# Fitting a nanobody to a plasmid stabilization protein

The target, a plasmid stabilization protein from Pseudomonadota: MPAQADFLKFYESALEQDPTYALNIVEALEAAISRLLEFPRLGSPVGASGHRKWRMKKAPFLMIYAVEDDGLHILRVYHERQDWGLPE

The starting nanobody: QVQLQESGGGLVQAGGSLRLSCAASGSISSSYTSGWYRQAPGKEREFVAAILRDGRTFYADSVKGRFTISRDNAKNTVYLQMNSLKPEDTAVYYCAVYFDSDPIAPYWGQGTQVTVSS

Predicted starting complex, target first:
């Protein structure tokens, strides 16, 4: 799963710097997923793909996700300062 | 579906040792990033230790030198060896494991109580 690899890279980097920050980003991810499970279309549409983007609260990450018949699919996780090339 | 079962908790005197186990069951693959967290009554959850897919380990400053995280990939089990225990280590200890899943949040165990008496 590309999104899991994306997130684990950030989590592992956070562990190297500050394990408390690493926990904070896990909690931010869980809160974001919980919010989107409750309100799947809160994120803004991205391009013509039907994908959506959602900025995590209390962590500098942007999620790209899709709402499918079988549920919520997190497609990618980017650092918000590095998302210049994401489609609109 | 995946379930995590923590075990090995209990009551121990200050200065003592315990070894926690976190066994994963269900459809899983080996070498997952995993960790231990703890929560004392009335406090926020706290990071304790993590072991990465590549085997690197990380510890909270409060446990460095006393706790050791390890993994047995053949048994899909993560361990936390806790030595020189202090009353401040009293908490419910939770393991967390990342598997291939959607959404990408970790799986959490049910928790095991560790109580360190002075």
């Amino acid at each position: 799963m590309p999104a899991q690899a994306d997130f684990l890279k950030f989590y592992e980097s956070a562990l190297e710097q500050d394990p408390t920050y690493a926990l904070n980003i896990v909690e931010a991810l869980e809160a974001a997923i919980s919010r989107l499970l409750e309100f799947p279309r809160l994120g803004s549409p991205v391009g013509a793909s039907g994908h959506r983007k959602w900025r995590m609260k209390k962590a500098p990450f942007l999620m790209i996700y899709a709402v499918e018949d079988d549920g919520l699919h997190i497609l990618r996780v980017y650092h918000e300062r590095q998302d210049w090339g994401l489609p609109e | 579906q995946v379930q995590l079962q923590e075990s090995g908790g209990g009551l121990v005197q200050a200065g003592g040792s315990l070894r926690l186990s976190c066994a994963a069951s269900g459809s899983i693959s080996s070498s997952y990033t995993s960790g231990w967290y703890r929560q004392a009554p009335g406090k926020e959850r706290e990071f304790v230790a993590a072991i990465l897919r590549d085997g690197r380990t990380f510890y909270a400053d409060s446990v460095k030198g006393r706790f050791t995280i390890s993994r047995d990939n053949a048994k899909n089990t993560v361990y936390l060896q806790m030595n020189s225990l202090k009353p401040e280590d009293t908490a419910v200890y939770y393991c967390a494991v990342y598997f291939d899943s959607d959404p990408i949040a970790p799986y959490w165990g049910q928790g095991t109580q560790v109580t360190v008496s002075s």

The site is mostly helical. Target residues F7, L8, Y11, L15, L23, V26 and L29 offer hydrophobic surface, with polar Q4 and acidic E12, E16 and E30 alongside, while a strand contributes L72 through I74. Numbering runs sequentially along each chain rather than following an antibody scheme.

All structures and binding effects here come from prediction, not laboratory measurement. Each mutant changes the nanobody and is compared with the baseline, the best design so far.

## R53→F

R53, in CDR2, only grazes target L8. What happens with an aromatic ring there?

Result: The change is computed to be strongly unfavorable. No reliable binding arrangement emerges, and the slight original contact does not explain why.

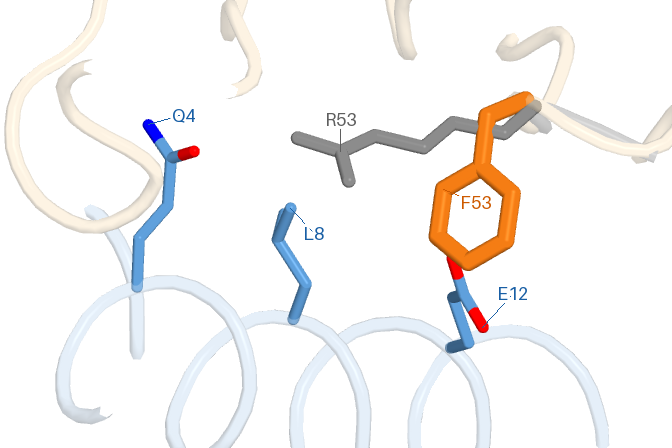
R53→F is laid onto the baseline pose near target Q4, L8 and E12, with the old side chain gray, the new one orange and target residues blue. These views use one predicted model apiece and draw its polar contacts as dashes; a bond that most other predictions lack is treated as absent in the text.

## P106→Q

P106, in CDR3, rests against target V26. How does a polar amide fare?

Result: This mutant is expected to reduce affinity sharply. Q106 hydrogen-bonds to the backbone of V26, and nanobody W108 now touches that valine, but nanobody I104 loses target F7 and L29. One hydrogen bond is probably poor compensation for that hydrophobic packing.

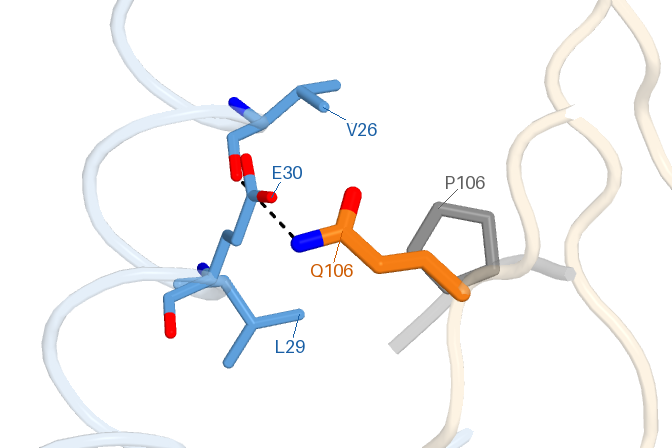
P106→Q is shown with target V26, L29 and E30.

## P106→M

What if the same proline against target V26 becomes methionine?

Result: The change is computed to be favorable and joins the baseline. M106 keeps the V26 contact, and the backbone of nanobody S101 gains a hydrogen bond to target Q4. A flexible, nonpolar chain likely suits the valine better than an amide does.

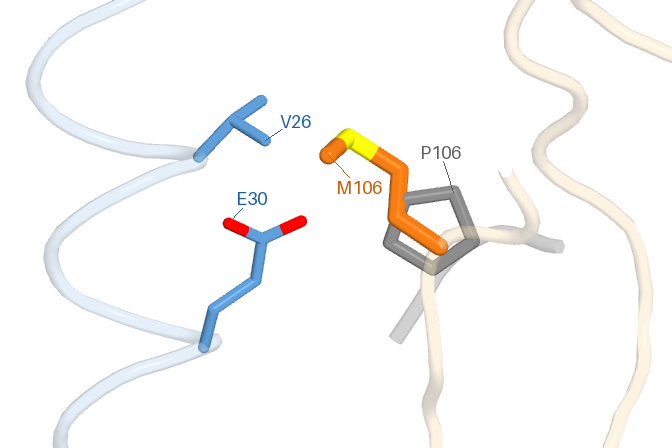
P106→M is shown with target V26 and E30.

## T33→S + R56→M

T33, in CDR1, packs against target Y11, while R56, in CDR2, forms a salt bridge with target E16. What follows from trimming one and neutralizing the other?

Result: Together they are computed to be highly unfavorable, leaving the docking uncertain. The lost methyl group, the lost charge or both could be responsible.

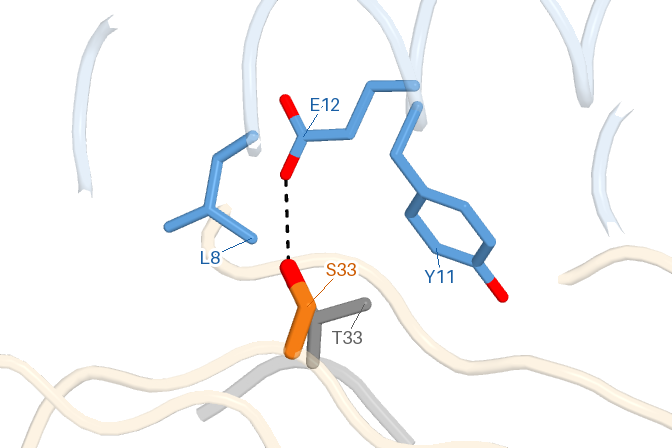
T33→S is shown with target L8, Y11 and E12.

## S101→M

S101, in CDR3, bonds to target Q4 through its backbone. Does the side chain matter?

Result: Methionine is expected to reduce affinity greatly. The backbone bond survives, and nanobody R56 even gains a salt bridge to target E12, so the contacts leave this loss unexplained.

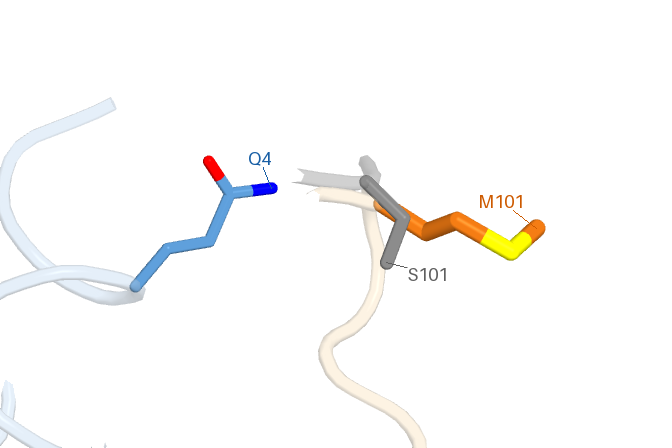
S101→M is shown with target Q4.

## F58→V

F58, in CDR2, lies against target L15 and E16. What does a smaller hydrophobic residue do?

Result: It is expected to enhance affinity, and V58 enters the baseline. Both contacts remain, while nanobody T33 now packs on target E12, the backbone of nanobody R53 bonds to E12, and nanobody L52 reaches E16. Removing the ring may let these loops settle closer to the helix.

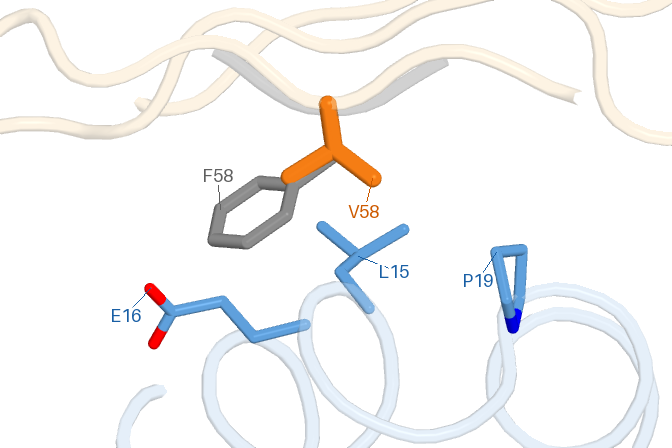
F58→V is shown with target L15, E16 and P19.

## T33→V + S101→M

T33 now touches target Y11 and E12 and hydrogen-bonds to the latter; S101 retains its backbone bond to target Q4. How do two nonpolar replacements fare?

Result: The pair is computed to be unfavorable. V33 gives up its hydrogen bond but adds target L8, M101 keeps its backbone bond, and nanobody I104 loses target F7. Methionine is a suspect given its earlier showing, though this mutant cannot separate the changes.

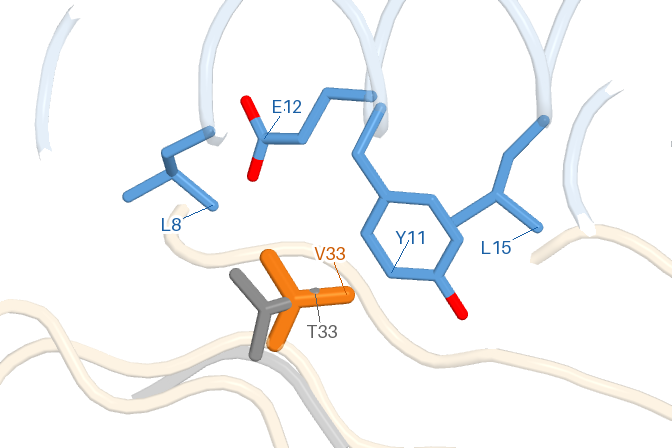
T33→V is shown with target L8, Y11, E12 and L15.

## T33→V + R53→F

T33 has those same contacts, while R53 now packs on target L8 and bonds to target E12 through its backbone. What if both become hydrophobic?

Result: This combination is expected to enhance affinity, and both changes are carried forward. V33 still packs on Y11 and E12, without the hydrogen bond, and F53 preserves both of arginine's contacts. Nanobody Y32, D100 and I104 gain target L8, the M1 backbone and I33, respectively, while nanobody A50 and V58 lose their packing.

More nonpolar surface around L8 and Y11 may help, but neither change earns the credit alone. R53→F fared badly in the starting design, so its effect appears to depend on context.

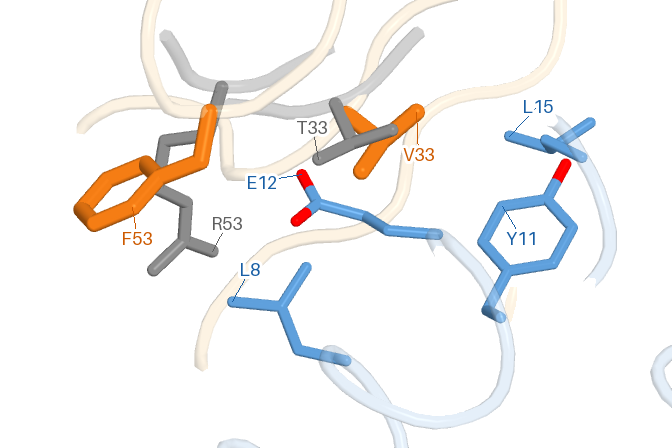
T33→V + R53→F is shown with target L8, Y11, E12 and L15.

## V33→H

V33 sits against target Y11 and E12. What would histidine do here?

Result: A large drop in affinity is expected, and the complex cannot be modelled with confidence. The polar ring may be too bulky for a space that accommodates threonine or valine.

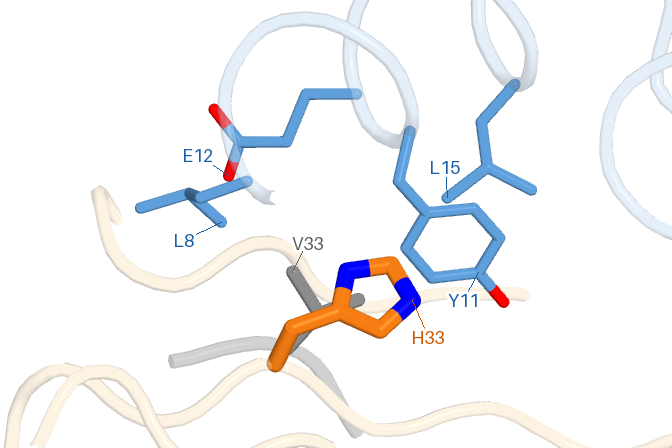
V33→H is laid onto the baseline pose beside target L8, Y11, E12 and L15.

## Y98→W

Y98, in CDR3, packs on target Q4, F7 and L8 and hydrogen-bonds to the Q4 backbone. How does a larger aromatic compare?

Result: Tryptophan is computed to be strongly unfavorable. It keeps F7 and L8 and reaches target Y11, V26 and L29, but lets go of Q4. The recent gains at nanobody Y32, D100 and I104 also disappear. Tyrosine's fit and hydroxyl probably matter more than extra surface.

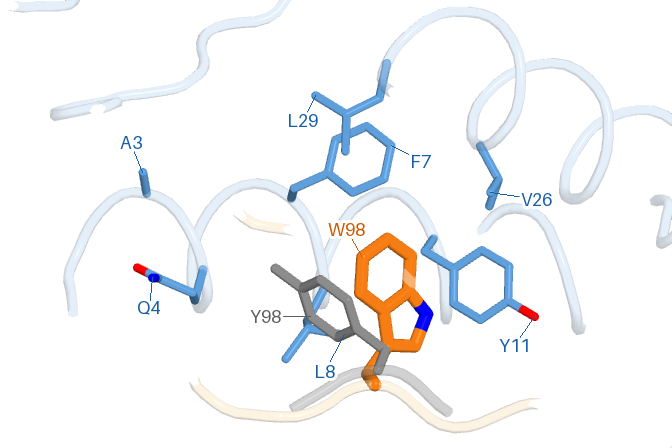
Y98→W is shown with target residues including Q4, F7, L8, Y11, V26 and L29.

## Y98→K

Can lysine take over tyrosine's contacts with target Q4, F7 and L8?

Result: The change is expected to reduce affinity severely, and no dependable pose is found. Lysine lacks the ring and would likely bring a charge into hydrophobic surroundings.

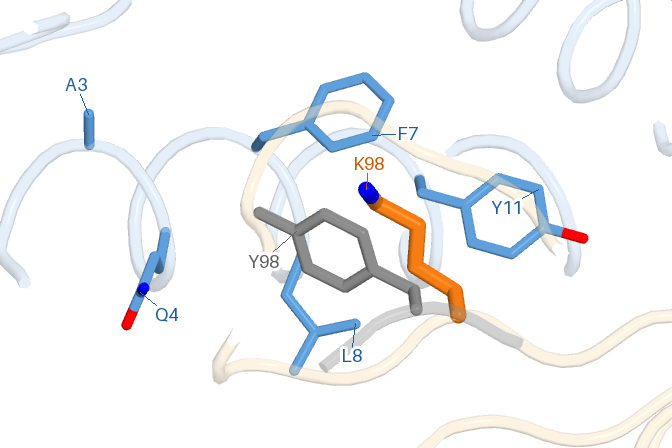
Y98→K is shown with target A3, Q4, F7, L8 and Y11.

## V33→T + I104→V

V33 touches target Y11 and E12, while I104, in CDR3, packs among target Q4, F7, L29, I33 and I74. What comes of restoring threonine and shortening isoleucine?

Result: These changes are computed to be unfavorable. T33 regains its hydrogen bond to E12, but V104 holds only Q4 and L29. An underfilled pocket is a plausible cause, although the two effects are not separated.

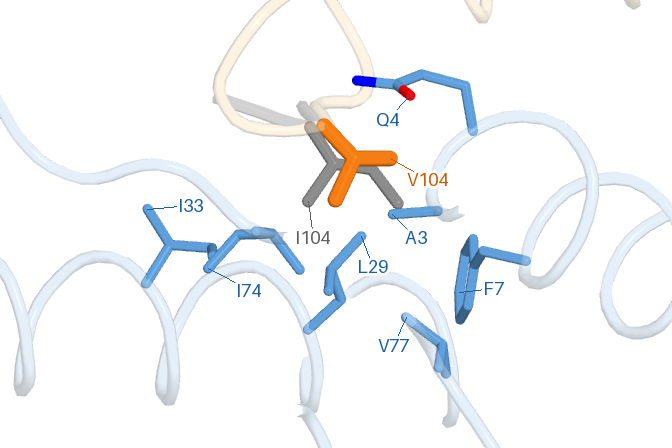
I104→V is shown with target residues including Q4, F7, L29, I33 and I74.

## L52→I

L52, in CDR2, lies along target E12 and E16. Does moving its branch point matter?

Result: The mutant is expected to reduce affinity substantially, and its placement is uncertain. Branching nearer the backbone may disturb the loop or its fit against the glutamates' carbon chains.

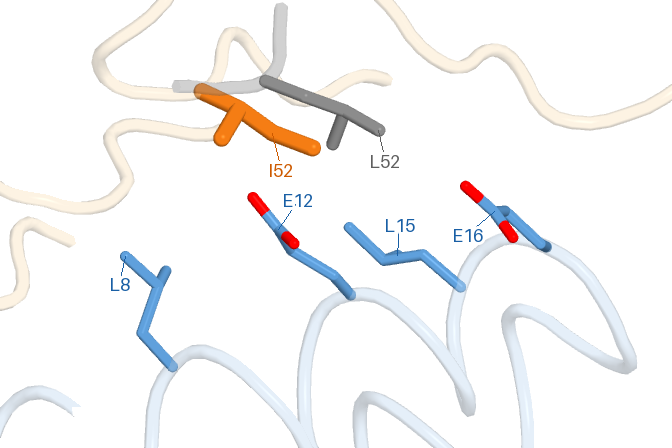
L52→I is shown with target L8, E12, L15 and E16.

## S101→T

S101 still bonds to target Q4 through its backbone. What does an added methyl group do?

Result: The change is computed to be about neutral, so serine stays. The bond persists, though nanobody I104 loses target I33. Threonine may be tolerated because, unlike methionine, it is small and polar.

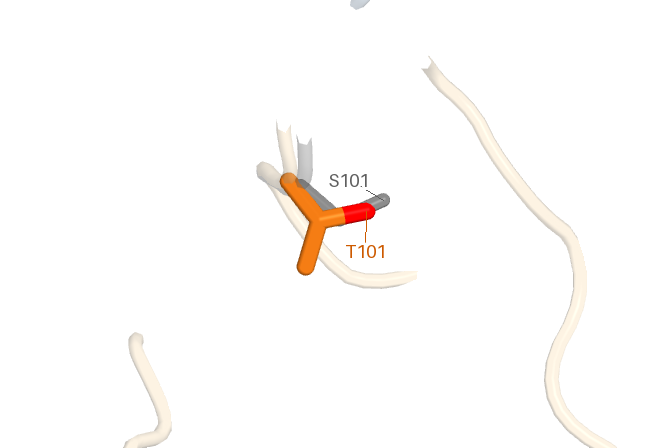
S101→T is shown with no target residue close enough to be drawn.

## P103→Y

P103, in CDR3, only brushes target Q4, L72 and I74. What happens with a large ring here?

Result: Tyrosine is computed to be very unfavorable, with no trustworthy complex. Proline may hold the loop in shape, or there may be too little room.

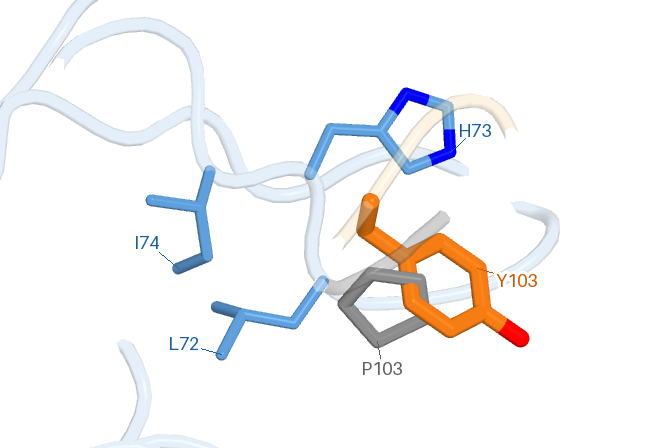
P103→Y is shown with target L72, H73 and I74.

## V33→S + L52→K

V33 packs on target Y11 and E12, and L52 on target E12 and E16. How do a hydroxyl and a positive charge fare beside these acids?

Result: The pair is expected to reduce affinity greatly and yields no convincing arrangement. Lost packing may outweigh any charge attraction, but either change could be responsible.

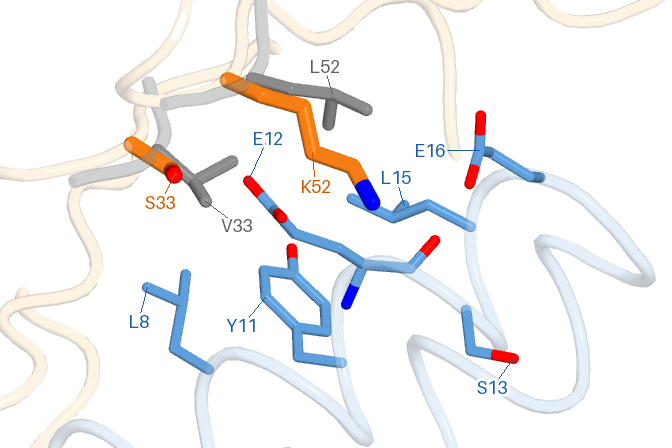
V33→S + L52→K is laid onto the baseline pose near target residues including Y11, E12 and E16.

## R56→F

R56 forms a salt bridge with target E16. What if phenylalanine replaces it?

Result: This is computed to be strongly unfavorable, and the pose becomes unreliable. Phenylalanine cannot pair with the carboxylate, and the earlier mutant containing R56→M likewise suggests that the charge matters.

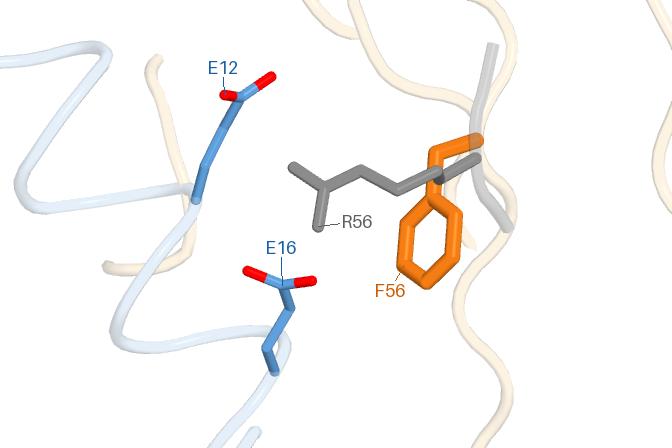
R56→F is laid onto the baseline pose near target E12 and E16.

## What the target asks of a binder

The best design carries T33→V + R53→F + F58→V + P106→M. It has a confidently modelled interface and is expected to bind far better than the start.

Its sequence: QVQLQESGGGLVQAGGSLRLSCAASGSISSSYVSGWYRQAPGKEREFVAAILFDGRTVYADSVKGRFTISRDNAKNTVYLQMNSLKPEDTAVYYCAVYFDSDPIAMYWGQGTQVTVSS

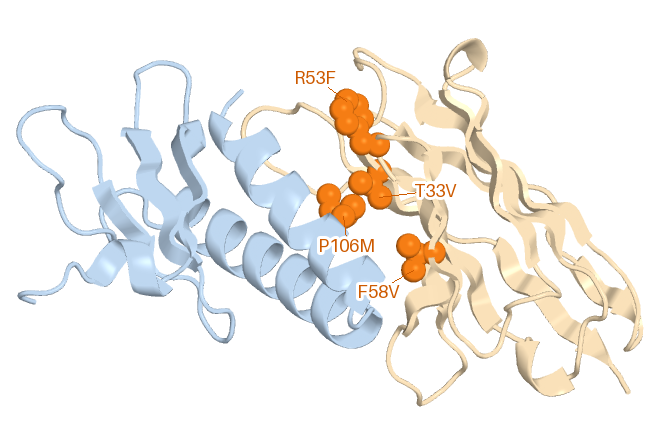
The final complex shows the target in pale blue, the nanobody in pale orange and the changed side chains as orange spheres.

The predictions favor closely fitted hydrophobic side chains. In CDR3, nanobody Y98 covers target F7 and L8 while bonding to the Q4 backbone, I104 fills the space among target F7, L29, I33 and I74, and M106 meets target Y11 and V26. Along the target's L8–E16 stretch, they favor nanobody V33 together with F53, leucine at 52, a compact residue at 58 and positively charged R56 opposite E16. Nanobody framework residues Y37, R45, F47 and W108 also contact the target but remain untested.

The predictions favor keeping proline at nanobody position 103 and a small polar residue at 101, while avoiding bulk at 33, an amide at 106, tryptophan or lysine at 98, and loss of the charge at 56. An added contact is no guarantee of a predicted gain when it comes at the cost of the fit nearby.